Biochemist: The target is an archaeal DUF4468 domain-containing protein: MKYAIVESKLKTNKTRSYLWNKINTPQKIVRIEEFKNAKIKKISENNFEVIAKDYHVLLTFIPKKGVNQVFIGVKNYPMTWFEIKGETNCTVVHSEYKRMDSGMSKENLKKEIEWVKNHFLEELEEIAK

The starting nanobody, numbered sequentially along its chain, is: QVQLQESGGGLVQPGGSLRLSCAASGFTSSISVERWYRQAPGEEREFVAFIFKKNGDTNYADSVKGRFTISRDNGKNTLYLQMNSLKPEDTAVYFCVAQLTPRNASWGQGTQVTVSS

Structure prediction before any mutation:
Amino acid sequence: MKYAIVESKLKTNKTRSYLWNKINTPQKIVRIEEFKNAKIKKISENNFEVIAKDYHVLLTFIPKKGVNQVFIGVKNYPMTWFEIKGETNCTVVHSEYKRMDSGMSKENLKKEIEWVKNHFLEELEEIAK
Amino acid sequence: QVQLQESGGGLVQPGGSLRLSCAASGFTSSISVERWYRQAPGEEREFVAFIFKKNGDTNYADSVKGRFTISRDNGKNTLYLQMNSLKPEDTAVYFCVAQLTPRNASWGQGTQVTVSS
Repeated sequence: MKYAIVESKLKTNKTRSYLWNKINTPQKIVRIEEFKNAKIKKISENNFEVIAKDYHVLLTFIPKKGVNQVFIGVKNYPMTWFEIKGETNCTVVHSEYKRMDSGMSKENLKKEIEWVKNHFLEELEEIAK
Repeated sequence: QVQLQESGGGLVQPGGSLRLSCAASGFTSSISVERWYRQAPGEEREFVAFIFKKNGDTNYADSVKGRFTISRDNGKNTLYLQMNSLKPEDTAVYFCVAQLTPRNASWGQGTQVTVSS
């Protein structure tokens, strides 16, 4: 399988601590990602399971830096993440490994990627409010 | 959450037609993209078609372009796949998918389509 990184970035005047507070619990990630009716199970200090009918996600928190999300059994976007870059005028980033050989034409894949990037930007704008 | 129920699969001869339906229920107002995938035995799930709810744009895999049509009835919250000029290689389980976001997708149970002489 062949993957590329698809990402959106938002520059903000918010601090690292402010932005970290917006994403620093599994409940906040569940809200941002809209994982409906999910159960959250703590595995360890910074590692959680999010389980619902249609998705199974392992969350790893990297304090003040970001959150990794591993989608169990999902081939099209098996890993996604948030990053905070900088200290006082930060850049927030939302990225995924996107499967490039899923059978879509080049044109259709571009439309899909644009949709993903626009959605990521909406999430980042909400985080940086 | 969105619940999906497929119907319309069956056995058909080469050159024949079938229309698949996928009735959506639940929180359907937030659906952004609807799709059809198919899976033949021993194969990975393969993209067939998608439609953006926002503007109705449709997209197809090259293997089905000109033969298959994706559409929806907004009043019935039902997604369709009209399959014409069916070939043996179209034999697969067909799944409908409703996506609220790139990460939040609901899958149907699948309906079998068999094209055999």

Structural biologist: Every structure and outcome here is computed, so the comparisons rest on predictions and not on measured affinities.

Biochemist: What does asparagine in place of the nanobody's Gln99 do?

Structural biologist: Gln99, in CDR3, rests against the target's Trp115. The modelled interaction gets stronger, and this design becomes the template. Asparagine keeps the same contact, so perhaps the shorter amide simply fits better beside the ring.

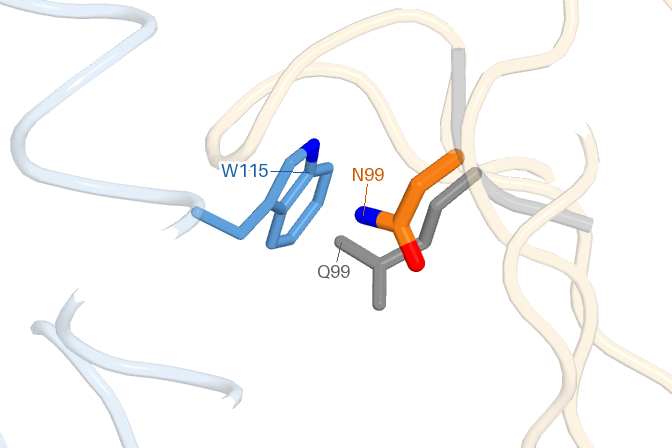
Asparagine in place of Gln99 near Trp115, with the old side chain gray, the new one orange and the target blue. Throughout, dashed lines are the polar contacts of just the one model drawn; the description keeps to bonds found in a majority of the models.

Biochemist: And leucine in place of Phe52?

Structural biologist: This CDR2 ring lies against the target's Lys111 and Trp115. Predicted affinity is much lower. Leucine makes no lasting contact, probably lacking the reach and flat face to cover those helix residues.

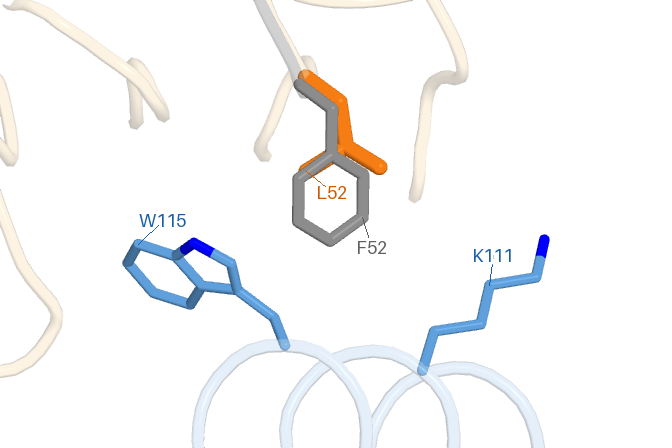
Leucine in place of Phe52, with the target's Lys111 and Trp115.

Biochemist: What about aspartate in place of Leu100?

Structural biologist: Leu100, in CDR3, has no consistent target partner. The design underperforms badly in silico, with no reliable binding pose. Contacts don't explain this, though a charge might unsettle the loop.

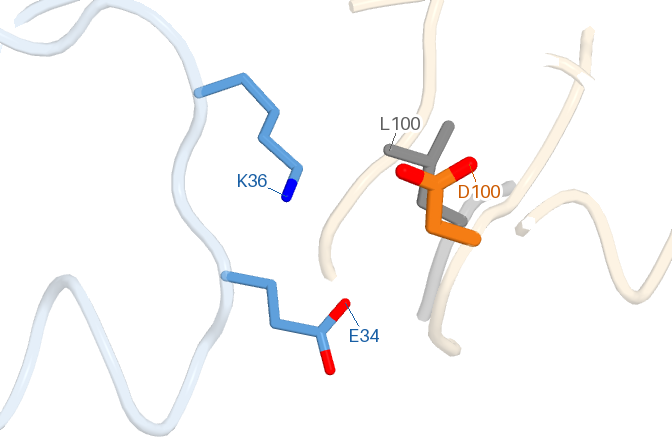
Aspartate in place of Leu100, with the target's Glu34 and Lys36.

Biochemist: How does alanine in place of Lys53 fare?

Structural biologist: This CDR2 lysine makes no steady contact. Predicted affinity is about the same, so the template stays. Alanine finds no partner either, and the binder's Asn59 loses a hydrogen bond to the target's Lys111 at no apparent cost.

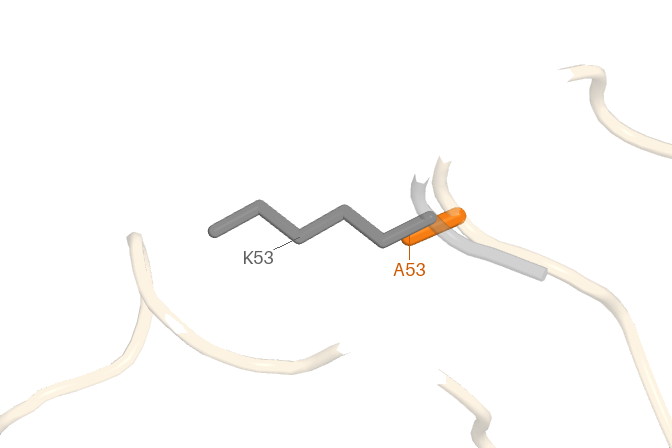
Alanine in place of Lys53, with no target residue near enough to draw.

Biochemist: Suppose CDR3 takes isoleucine in place of Leu100, alanine in place of Pro102 and aspartate in place of Asn104.

Structural biologist: Leu100 has no regular partner, Pro102 sits against the target's Trp115, Val116 and His119, and Asn104 hydrogen-bonds to the backbone of its Glu34. The modelled interaction gets far weaker, and the pose becomes uncertain. Losing proline's rigidity and packing could matter, but no single change can be blamed.

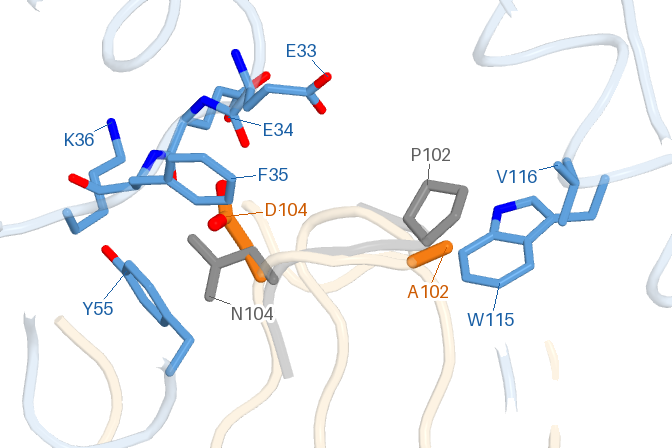
Alanine in place of Pro102 and aspartate in place of Asn104, overlaid on the earlier pose near target residues including Glu34, Trp115 and Val116.

Biochemist: What about tyrosine in place of Phe50, valine in place of Asn59 and glutamate in place of Ser106?

Structural biologist: In CDR2, Phe50 contacts the target's Met104, while Asn59 meets its Asn108 and hydrogen-bonds to its Lys111. Ser106, in CDR3, grazes the target's Asp54. Predicted affinity is far lower, and no convincing pose emerges. Valine removes a polar group and glutamate may repel Asp54, but the effects can't be separated.

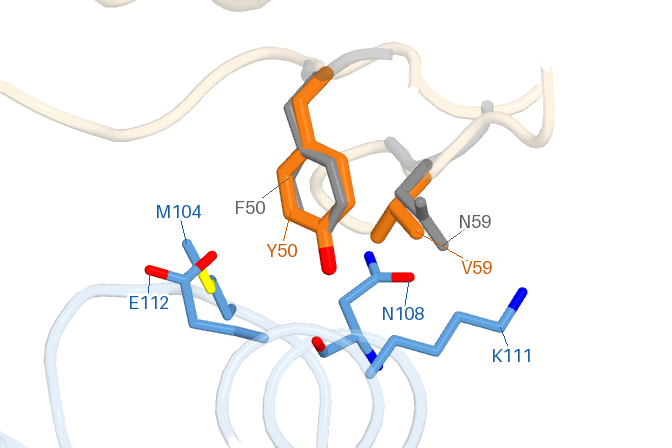
Tyrosine in place of Phe50 and valine in place of Asn59, overlaid on the earlier pose by the target's Met104, Asn108, Lys111 and Glu112.

Biochemist: And lysine in place of Asn59, by itself?

Structural biologist: Asn59 touches the target's Asn108 and Lys111. This design underperforms heavily in silico and cannot be placed with confidence. A longer side chain may not fit against the helix, and its positive charge could also repel Lys111.

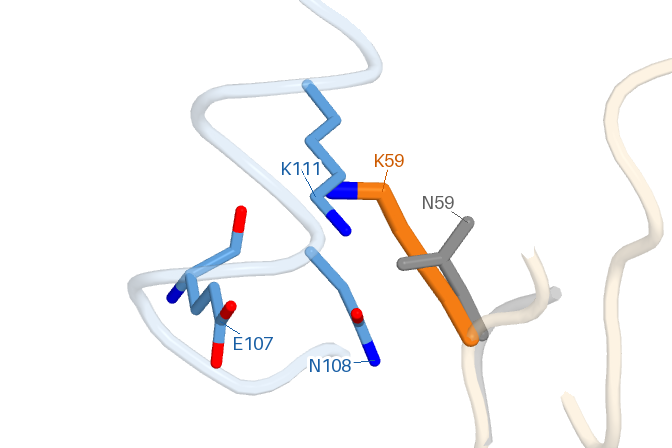
Lysine in place of Asn59, overlaid on the earlier pose beside the target's Glu107, Asn108 and Lys111.

Biochemist: What happens with glutamate in place of Asn104?

Structural biologist: Asn104 hydrogen-bonds to the target's backbone at Glu34. The modelled interaction gets much weaker. Glutamate forms a salt bridge with the target's Lys36 but sits close to Glu34's like charge, and neighbouring CDR3 contacts shift. The repulsion plausibly outweighs the bridge.

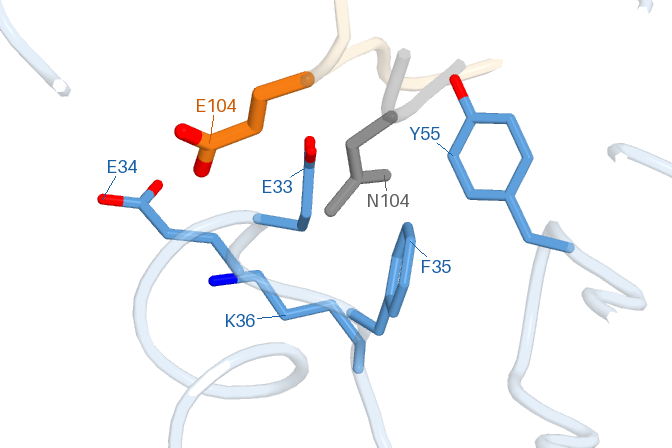
Glutamate in place of Asn104, with target residues including Glu34 and Lys36.

Biochemist: And tyrosine in place of Asn104?

Structural biologist: It replaces that same partner of the Glu34 backbone. Predicted affinity is essentially unchanged, and the template keeps asparagine. The ring lies against the target's Phe35, Lys36, Asp54 and Tyr55, while the binder's Arg103 swaps salt-bridge partners. This position seems to tolerate bulk better than negative charge.

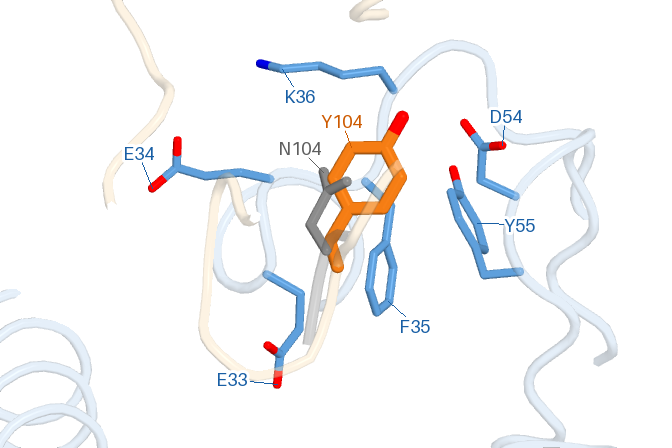
Tyrosine in place of Asn104, with target residues including Phe35, Lys36, Asp54 and Tyr55.

Biochemist: How about histidine in place of Thr101?

Structural biologist: This CDR3 threonine touches the target's Glu34 and His119. The design underperforms in silico. Histidine hydrogen-bonds to His119 and the target's Glu33 backbone, but the binder's framework Glu44 loses its salt bridge to the target's Arg99. The larger ring may shift how the nanobody sits.

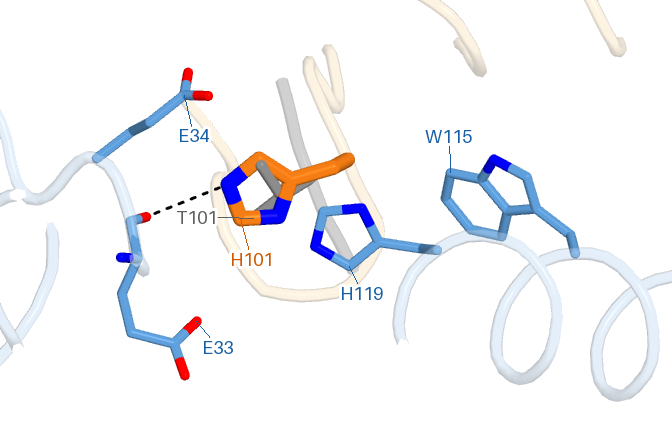
Histidine in place of Thr101, with the target's Glu33, Glu34, Trp115 and His119.

Biochemist: What does glutamine in place of Asn59 give?

Structural biologist: Asn59, again, meets the target's Asn108 and Lys111. Predicted affinity is much lower, with no dependable pose. Glutamine keeps the amide and adds only a methylene, so length, and not just charge, appears to matter here.

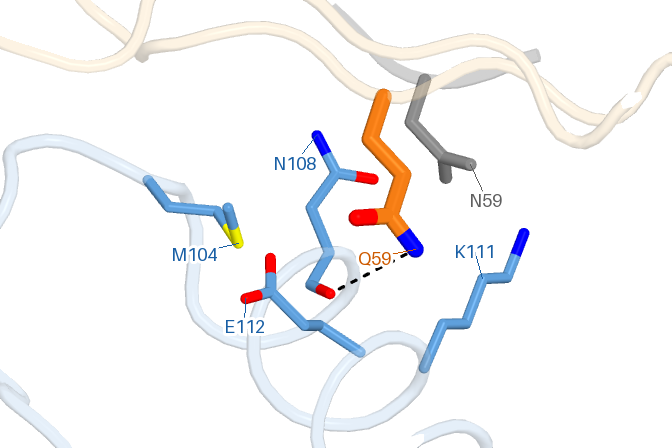
Glutamine in place of Asn59, overlaid on the earlier pose near the target's Met104, Asn108, Lys111 and Glu112.

Biochemist: And aspartate in place of Ser106?

Structural biologist: The serine only brushes the target's Asp54. The modelled interaction gets far weaker. Aspartate pairs with the target's own Lys53 but crowds the negative charge of Asp54. As at binder position 104, a new salt bridge apparently cannot pay for a neighbouring repulsion.

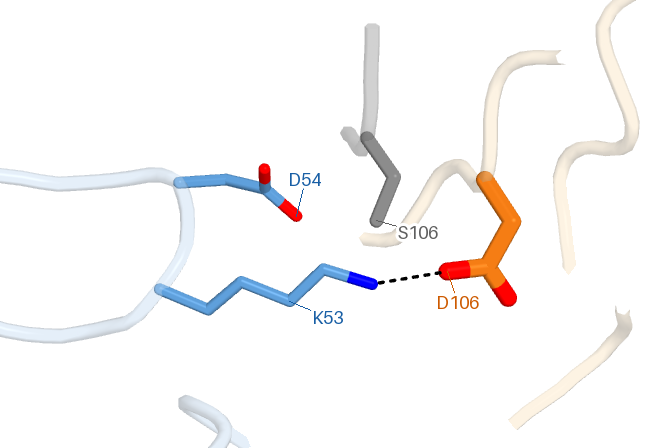
Aspartate in place of Ser106, with the target's Lys53 and Asp54.

Biochemist: What about valine in place of Ala105?

Structural biologist: This CDR3 alanine makes only slight contact with the target's Asp54. The design performs about equally in silico and isn't kept. Valine's backbone hydrogen-bonds to the target's Tyr55 while the binder's Thr101 leaves the target's Glu34, possibly an even trade.

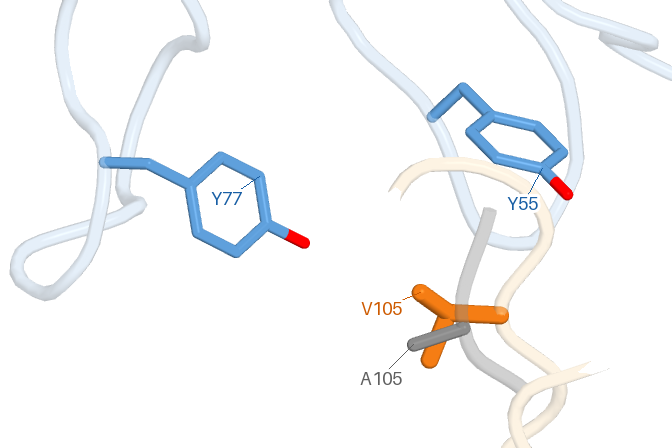
Valine in place of Ala105, with the target's Tyr55 and Tyr77.

Biochemist: How does methionine in place of Ser32 do?

Structural biologist: Ser32, in CDR1, nestles against the target's Trp115. Predicted affinity is far lower, and the pose is unreliable. There is probably too little room beside the tryptophan for a long side chain.

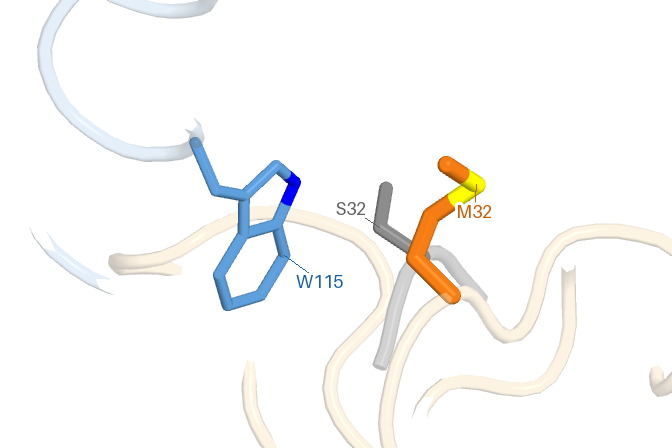
Methionine in place of Ser32, with the target's Trp115.

Biochemist: And leucine in place of Arg103?

Structural biologist: This CDR3 arginine lies among the target's Phe71, Tyr77, Thr80 and Phe120, hydrogen-bonds to its Thr80 and His94, and forms a salt bridge with its Glu96. The modelled interaction gets much stronger, making this the new template. Leucine keeps the packing and gives up the polar bonds. The pocket is largely aromatic, so burying a charge there likely costs more than those bonds return.

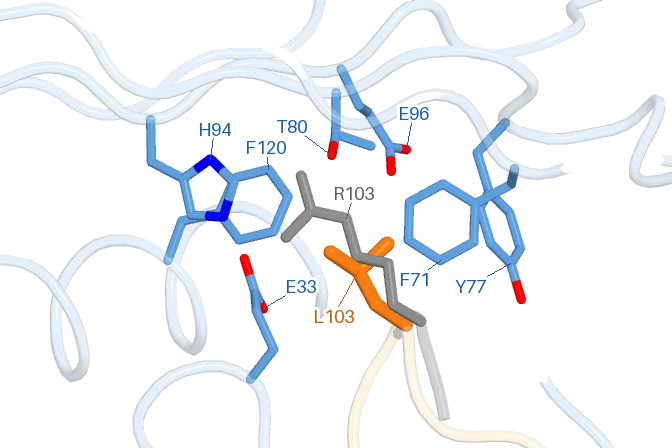
Leucine in place of Arg103, with target residues including Phe71, Tyr77, Thr80, Glu96 and Phe120.

Biochemist: What about glycine in place of Arg35?

Structural biologist: Arg35, in CDR1, forms a salt bridge with the target's Glu112. The design underperforms severely in silico, with no trustworthy pose. Glycine removes the charge pair and may also loosen the nanobody's strand.

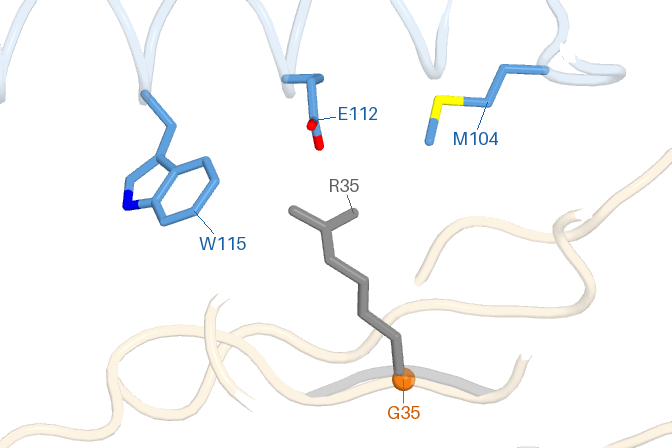
Glycine in place of Arg35, overlaid on the earlier pose by the target's Met104, Glu112 and Trp115.

Biochemist: Suppose there is arginine in place of Ser29, valine in place of Lys53 and alanine in place of Thr58.

Structural biologist: Ser29 in CDR1 and Lys53 in CDR2 have no steady partners, and Thr58, also in CDR2, skims the target's Lys111. Predicted affinity is higher, and all three changes enter the template. Arginine lies against the target's Glu34 and forms a salt bridge, while valine and alanine make no lasting contact. That bridge is a plausible reason, but no design isolates it.

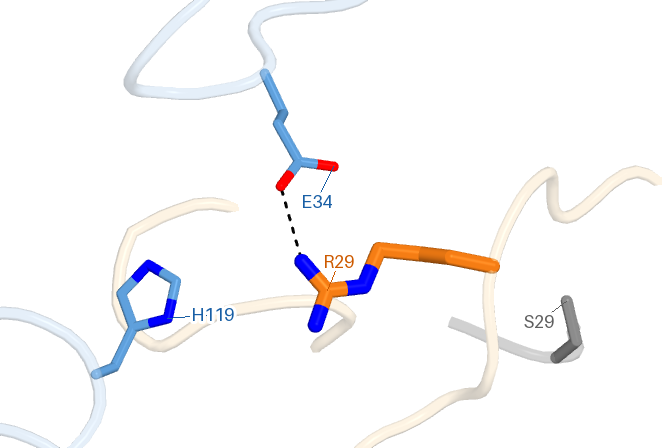
Arginine in place of Ser29, with the old binder overlaid on the new pose near the target's Glu34 and His119.

Biochemist: Which design is best overall?

Structural biologist: The one combining Arg29, Val53, Ala58, Asn99 and Leu103. It far outperforms the start in silico, and its interface is confidently predicted: QVQLQESGGGLVQPGGSLRLSCAASGFTRSISVERWYRQAPGEEREFVAFIFVKNGDANYADSVKGRFTISRDNGKNTLYLQMNSLKPEDTAVYFCVANLTPLNASWGQGTQVTVSS

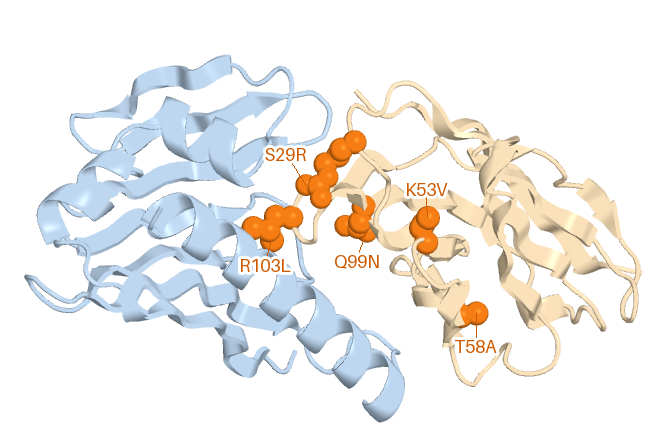
The whole final complex, with the target pale blue, the binder pale orange and side chains differing from the start as orange spheres.

Biochemist: So what does this target want from a binder?

Structural biologist: The predictions favor a hydrophobic leucine at binder position 103, filling the pocket of the target's Phe71, Tyr77, Thr80 and Phe120. Around the target's Trp115, they favor a small Ser32, an aromatic Phe52 and a short Asn99, with Val33 and Pro102 completing the packing. The binder's compact Asn59 and Thr101 suit the same helix, and its Phe47 and Phe50 cover the target's Met104.

They also favor the binder's Arg35 opposite the target's Glu112 and, more tentatively, Arg29 opposite Glu34. On the binder, they argue against negative charge at 100, 104 and 106, longer side chains at 32, 59 and 101, and burying arginine at 103 for the sake of its polar bonds.